Designing a nanobody against a Parvularcula DUF3126 protein

The target is a DUF3126 family protein from Parvularcula, or possibly one domain of it. The site is a largely hydrophobic patch of beta strands, bordered by loops, one of them strongly acidic.

Target sequence: MSPTELDKLSRFLKARFRSETVTLKAVPGQGAAGVYDESEFLGLLTRDEDEGEISFDFVMRLPAEQDKISAWEISRLQQILAEVFRTEELRVEHRPNKDDSAEVYIGEEFIGVLFLDTEEDETIVSFNMGILDIDLDDAEGSA

Starting nanobody: QVQLVESGGGLVQPGRSLRLSCAASGYKLINSITAWYRQAPGKQRELVASIFSETIINYADSVKGRFTISRDNGKNTVYLQMNSLKPEDTAVYYCNVADGDYWGQGTQVTVSS

Backbone model:
Amino acid sequence: MSPTELDKLSRFLKARFRSETVTLKAVPGQGAAGVYDESEFLGLLTRDEDEGEISFDFVMRLPAEQDKISAWEISRLQQILAEVFRTEELRVEHRPNKDDSAEVYIGEEFIGVLFLDTEEDETIVSFNMGILDIDLDDAEGSA
Amino acid sequence: QVQLVESGGGLVQPGRSLRLSCAASGYKLINSITAWYRQAPGKQRELVASIFSETIINYADSVKGRFTISRDNGKNTVYLQMNSLKPEDTAVYYCNVADGDYWGQGTQVTVSS
Repeated sequence: MSPTELDKLSRFLKARFRSETVTLKAVPGQGAAGVYDESEFLGLLTRDEDEGEISFDFVMRLPAEQDKISAWEISRLQQILAEVFRTEELRVEHRPNKDDSAEVYIGEEFIGVLFLDTEEDETIVSFNMGILDIDLDDAEGSA
Repeated sequence: QVQLVESGGGLVQPGRSLRLSCAASGYKLINSITAWYRQAPGKQRELVASIFSETIINYADSVKGRFTISRDNGKNTVYLQMNSLKPEDTAVYYCNVADGDYWGQGTQVTVSS
């Protein structure tokens, strides 16, 4: 990631997490950066380029308490994410035909997806938030 | 109460192999970036390898093709397989968990004839 991209992403994420102590630490030799709030690791930011269009994915991993994203798990995850994003406008919405994923909103804005992920027989919840290059250029995203 | 315990260091001849282990307690390693760093005498601590997931792994250029980082989630342990060791690999190797910035005590690796 370029210094300019890191600076834009830092401003966007500070606004998104409502925290001035959010920092990004580039991963040397990769298009990735760790996202931190002070010493707390929030997740990994990766850069993707498809047909000249640049986008970024923020990935946060959370403990899974069940083997499906039930109504109980949705309520638990909503409480966790509301604290992370520092807003009571955060909502986790169940998908009627899916028990392994859910959508995340702040107010009316879709911000990402929760889904179950399994790695070497360990199940976790992955929160994935896409960030488009146009979102970084938006002055409202930095406010 | 996060504890990281490194093991597997030692004195070896050039061209030989070692496997370092970092056993964690009080934290599930799958939830964060776990990394191996090293510090040679008179040098700054440098990243050797890091793992976030099975598909997101990073290596320093100086160790690519020789070292392999891996994670055993059932044992909550991260490994560094070090092959074709060179004298310039001589250092204290440290395990790090990015979340909370926890470090192990370090394990000495010495590559010498």

Every structure here was computed, not measured, and each change in binding reflects how a prediction model rated that variant's interface. Residues are numbered sequentially along each chain, without an antibody numbering scheme. Each step mutated the running best, initially the starting nanobody, and was compared with it.

The first step was p.Ser53Gln in CDR2, where the serine only grazed the target's Arg61 and Glu119. Predicted affinity decreased sharply. No reliable pose emerged, so the cause was unclear, though the longer side chain may have been hard to accommodate.

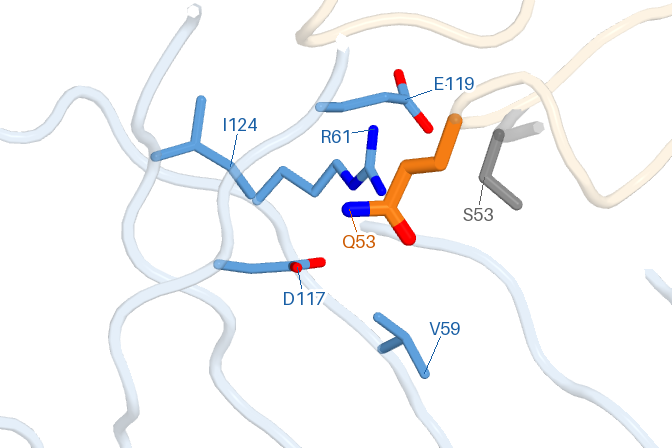
The p.Ser53Gln variant laid onto the earlier pose near target Arg61 and Glu119, with the old side chain gray, the new one orange and target residues blue. Each close-up shows one of several predicted models, with close polar atoms joined by dashes; some don't hold up in repeat predictions, and the text doesn't count them.

Next, p.Ser53Asp put an acid in the same spot. This variant underperformed in silico and could not be placed with confidence. A negative charge might suit the target's Arg61, but could also have been repelled by its Glu119.

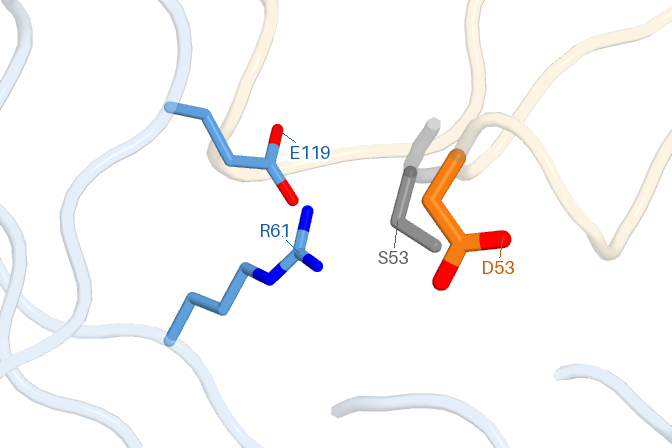
A close-up of p.Ser53Asp with target Arg61 and Glu119.

The following step combined p.Ile30Gly in CDR1 with p.Ile56Tyr in CDR2. Ile30 had packed against the target's Glu122 and Ile124 and made a backbone hydrogen bond to its Arg61, while Ile56 rested on target Leu44. The pair scored about level with the running best and was not kept. Gly30 retained only the backbone bond, Tyr56 added target Thr46, and the nanobody's Phe52 and Asn73 lost hydrogen bonds. Gains and losses may have cancelled.

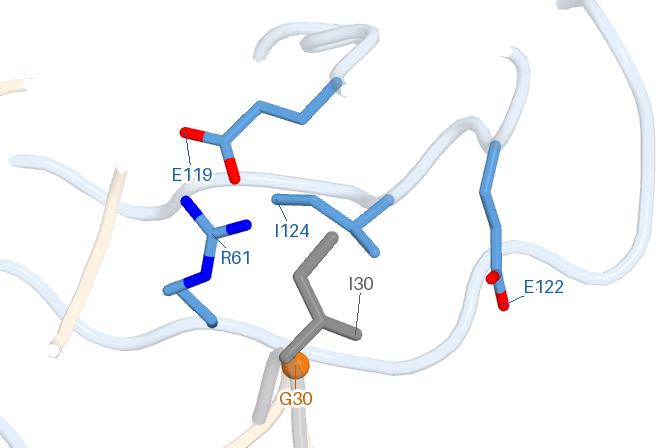
The site of p.Ile30Gly, with target Arg61, Glu122 and Ile124.

Then came p.Ser32Asp in CDR1 with p.Asp99Ala in CDR3. Both original residues lay against the target's Phe41, and Asp99 also hydrogen-bonded to its backbone. Predicted affinity decreased, and the binding pose was uncertain. Disturbing the contacts around that ring was a plausible cause, but neither mutation could be singled out.

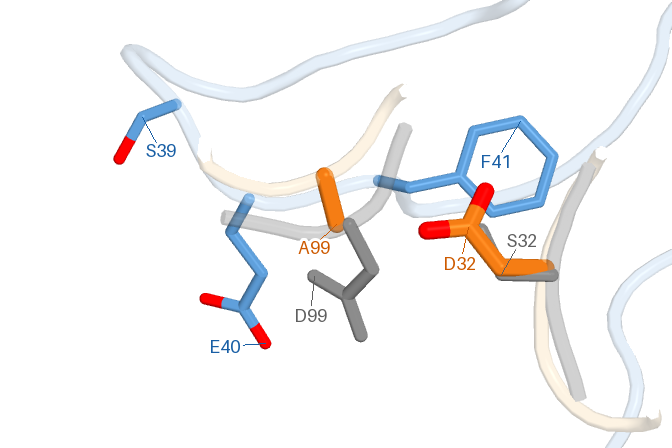
The mutations p.Ser32Asp and p.Asp99Ala beside target Ser39, Glu40 and Phe41.

In CDR2, p.Glu54Asn removed a negative charge close to the target's Glu119 and Glu120. Glu54 had also packed on Glu119 and formed a backbone hydrogen bond with it. Predicted affinity was essentially unchanged, and the starting design stayed. Asn54 preserved both interactions without the like-charge pairing, suggesting that this repulsion had cost little.

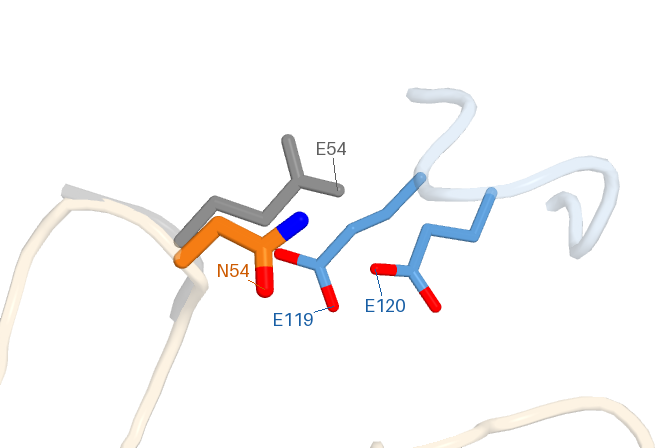
A view of p.Glu54Asn with target Glu119 and Glu120.

With p.Ile30Phe, an aromatic ring replaced the isoleucine lying against the target's Glu122 and Ile124. The variant outperformed the starting design in silico and became the running best. Phe30 kept the backbone bond to target Arg61 and packed along Arg61, Leu62 and Pro63. The nanobody's Asn31 gained hydrogen bonds to the backbone of target Leu42 and Arg61, plus contact with Phe41. These gains apparently outweighed several losses, including the salt bridge from nanobody Lys28 to target Glu122.

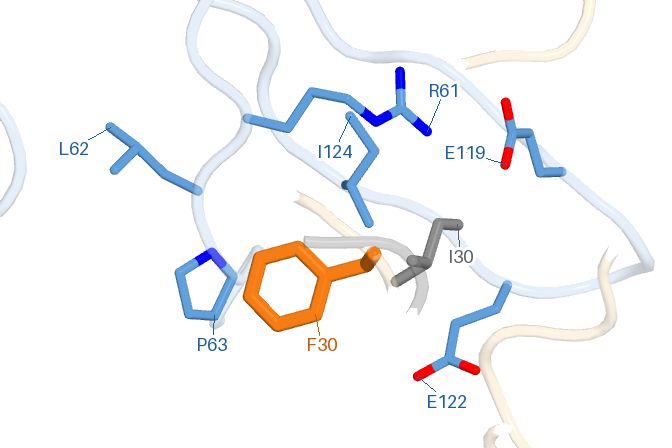
The site of p.Ile30Phe, with target Arg61, Leu62, Pro63, Glu122 and Ile124.

The next step paired p.Glu54Asp with p.Asp99Val. Glu54 still touched the target's Glu119, and Asp99 its Phe41. Together they scored below the running best. Both replacements kept those contacts, although Asp54 brought its charge near Glu119 as well as Glu120. The contacts did not clearly explain the drop or assign it to either mutation.

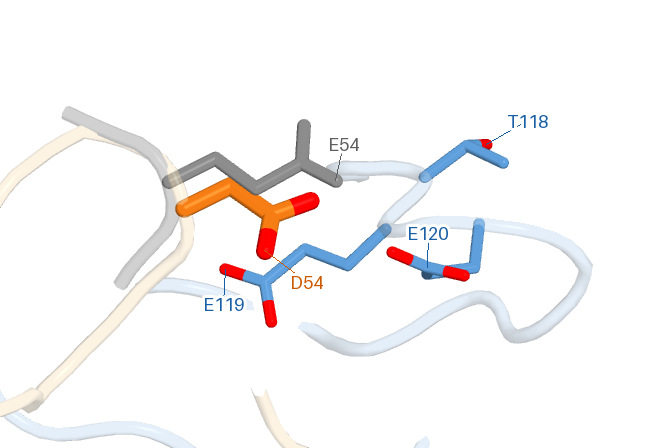
A close-up of p.Glu54Asp with target Thr118, Glu119 and Glu120.

Another pair, p.Ile33Trp in CDR1 and p.Ile56Arg, altered hydrophobic contacts. Ile33 sat among the target's Val27, Phe41 and Leu44, and Ile56 also touched Leu44. The result underperformed badly in silico, with no dependable pose. Tryptophan may have crowded the cluster, or arginine may have been a poor partner for leucine.

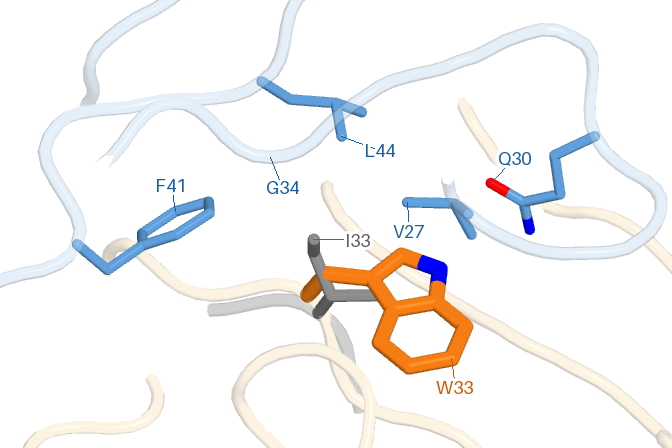
The mutation p.Ile33Trp among target Val27, Phe41 and Leu44.

A single mutation, p.Ile56Met, then put a flexible chain in place of the branched one on target Leu44. Predicted affinity decreased. Met56 kept Leu44 and reached the target's Val59, while the nanobody's Asn58 gained a hydrogen bond to the backbone of target Gly29. The added contacts left the decline unexplained.

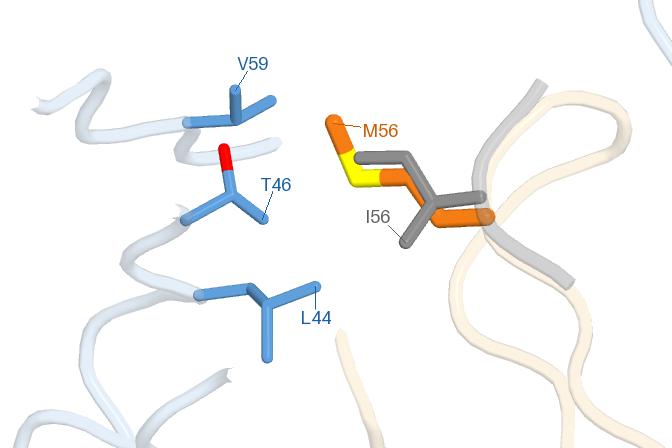
A view of p.Ile56Met with target Leu44, Thr46 and Val59.

The mutations p.Tyr27Phe in CDR1 and p.Ser53Val each removed a hydroxyl. Tyr27 had only brushed the target's Phe41, and Ser53 its Arg61 and Glu119. This variant scored far below the running best and gave no trustworthy pose. Such light contacts could not account for that, though a change in loop shape might.

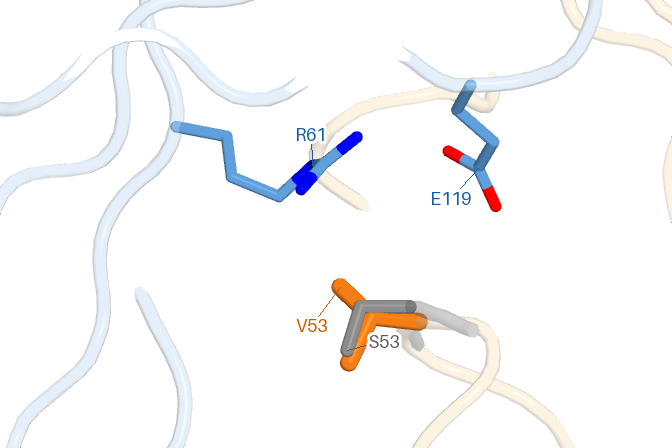
The site of p.Ser53Val, with target Arg61 and Glu119.

Next, p.Ile33Lys replaced the isoleucine nestled among target Val27, Phe41 and Leu44. Predicted affinity fell steeply, and the model found no convincing arrangement. Burying a charge among nonpolar side chains is costly, which probably mattered here.

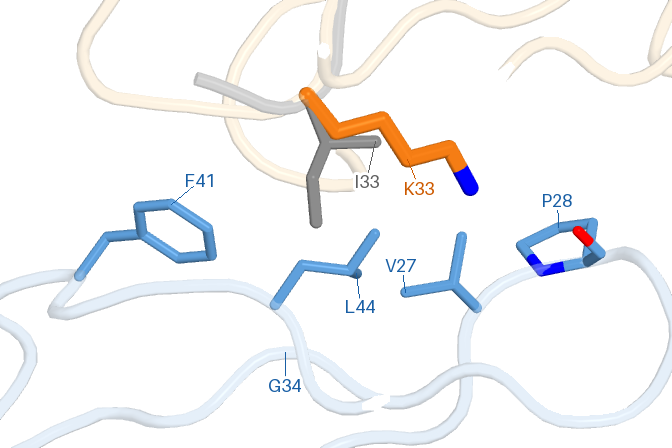
The p.Ile33Lys variant overlaid on the earlier pose, near target Val27, Phe41 and Leu44.

In CDR2, p.Phe52Asp exchanged a ring that spanned the target's Phe41, Leu44, Val59 and Arg61 for a short acid. It underperformed by a wide margin in silico, and its placement was unreliable. Any attraction to Arg61 was presumably too little to repay the lost hydrophobic packing.

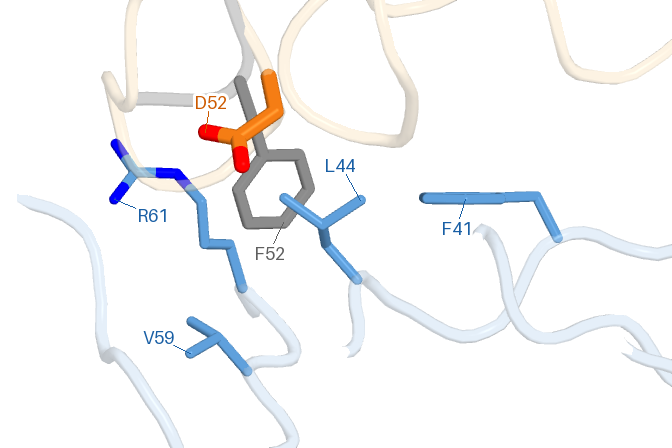
The p.Phe52Asp variant overlaid on the earlier pose, near target Phe41, Leu44, Val59 and Arg61.

In CDR3, p.Ala98Val enlarged a residue whose backbone hydrogen-bonded to target Tyr36. Predicted affinity increased, making this variant, with Phe30 and Val98, the running best. Val98 itself made only faint contact with the target's Pro28 and Tyr36, but nanobody Asp99 now packed on Tyr36, while nanobody Asn31 lost touch with target Phe41. The benefit may have been indirect, through the positioning of CDR3.

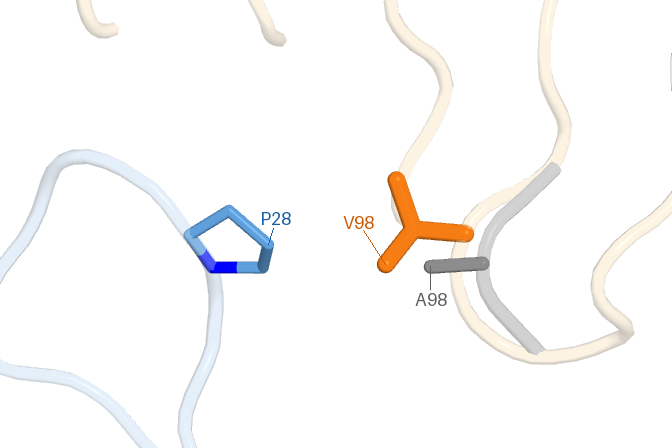
A close-up of p.Ala98Val with target Pro28.

Then p.Phe30Asn swapped the ring along target Arg61, Leu62 and Pro63 for a small amide. The variant scored far below the running best, with no well-defined pose. Lost packing likely contributed, but since glycine had been tolerated here alongside Tyr56, asparagine's polarity may also have mattered.

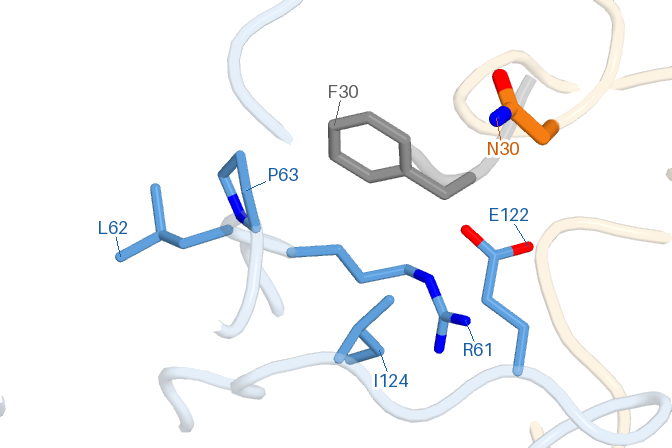
The site of p.Phe30Asn, with target Arg61, Leu62 and Pro63.

With p.Ser53Asn, an amide replaced the serine, which by now only skimmed target Arg61. Predicted affinity decreased greatly. Asn53 packed against Arg61, and the nanobody's Asn31 regained target Phe41, so the contacts offered no obvious reason for the loss.

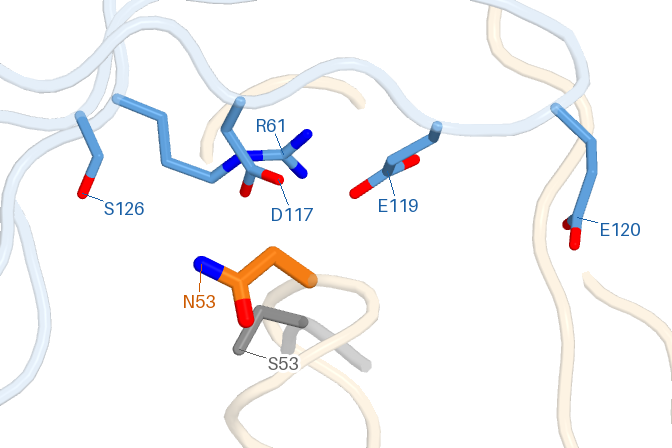
A view of p.Ser53Asn with target Arg61, Asp117 and Glu119.

The mutation p.Ile56Trp placed a large ring system where isoleucine touched the target's Leu44 and Thr46. It performed about the same in silico and was not carried forward. Trp56 packed only on Leu44, while the nanobody's Ser50 hydrogen-bonded to the backbone of target Pro28 and its Val98 settled against that proline. The extra bulk seemed to find little additional surface.

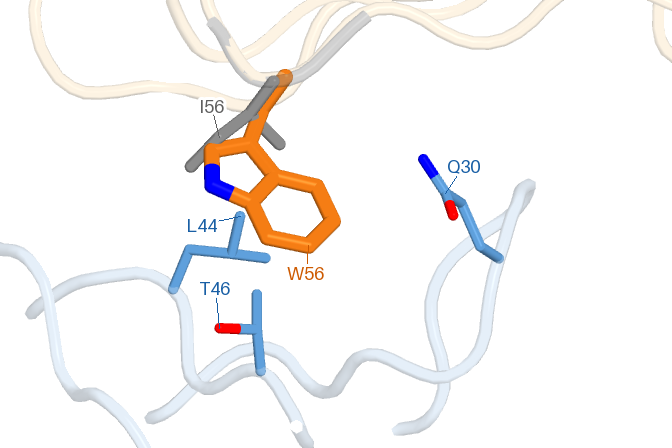
A close-up of p.Ile56Trp with target Gln30, Leu44 and Thr46.

The next step applied p.Ser53Asn and p.Ile56Trp together, replacing the serine near target Arg61 and the isoleucine on target Leu44 and Thr46. The combination outperformed the running best in silico and took its place. Asn53 only lightly touched the target's Val59 and Arg61, but Trp56 now spread across its Val27, Pro28, Gly29, Ala32 and Leu44. The nanobody's Ser50 and Val98 again engaged target Pro28, and its Asn58 packed on target Gly29. Neither mutation had helped alone, so Asn53 may have shifted CDR2 enough for the tryptophan to reach this loop.

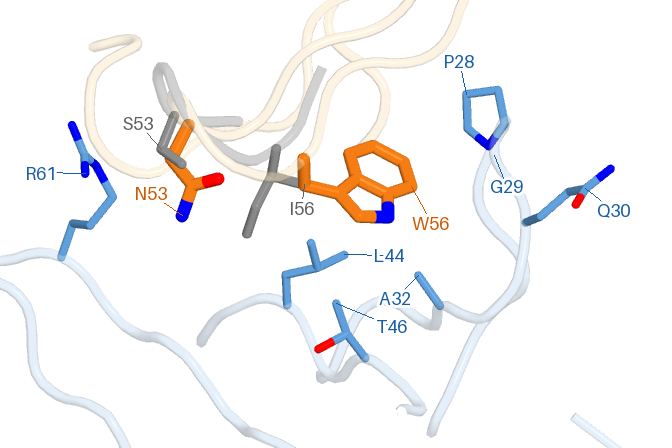
The mutations p.Ser53Asn and p.Ile56Trp with target Pro28, Gly29, Ala32, Leu44 and Arg61.

That design was the overall best, carrying p.Ile30Phe, p.Ser53Asn, p.Ile56Trp and p.Ala98Val. It scored far above the starting nanobody, with a confidently predicted interface.

Final nanobody: QVQLVESGGGLVQPGRSLRLSCAASGYKLFNSITAWYRQAPGKQRELVASIFNETWINYADSVKGRFTISRDNGKNTVYLQMNSLKPEDTAVYYCNVVDGDYWGQGTQVTVSS

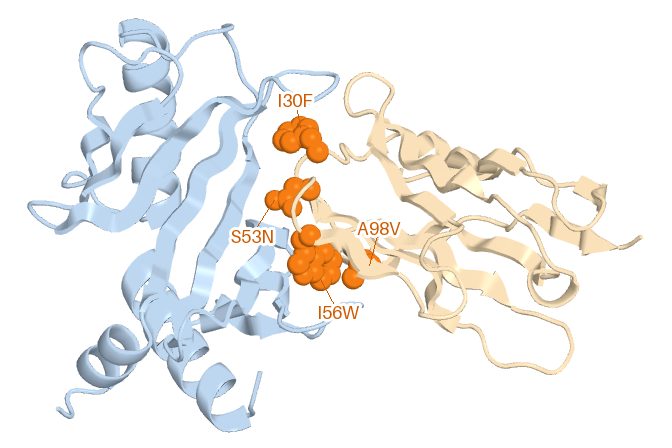
The whole final complex, with the target pale blue, the nanobody pale orange and side chains that differ from the start as orange spheres.

For this target, the predictions favor hydrophobic coverage of Val27, Phe41, Leu44 and Val59, supplied by the nanobody's aliphatic Ile33 and aromatic Phe52. They also favor a ring at binder position 30 along the target's Arg61 to Pro63, with Asn31 bonding to the target backbone nearby. Tryptophan at binder position 56 suited the target's Pro28 loop, but brought a predicted gain only with asparagine at 53. In CDR3, the preferred design had Val98 against target Pro28 and Asp99 against target Tyr36 and Phe41.

The predictions argue against putting charge into the hydrophobic core at binder positions 33 and 52, against asparagine at 30, and against changing Ser53 alone. Removing the binder's charge at 54, beside the target's acidic loop, brought no computed benefit, and extra contacts did not by themselves ensure higher predicted affinity.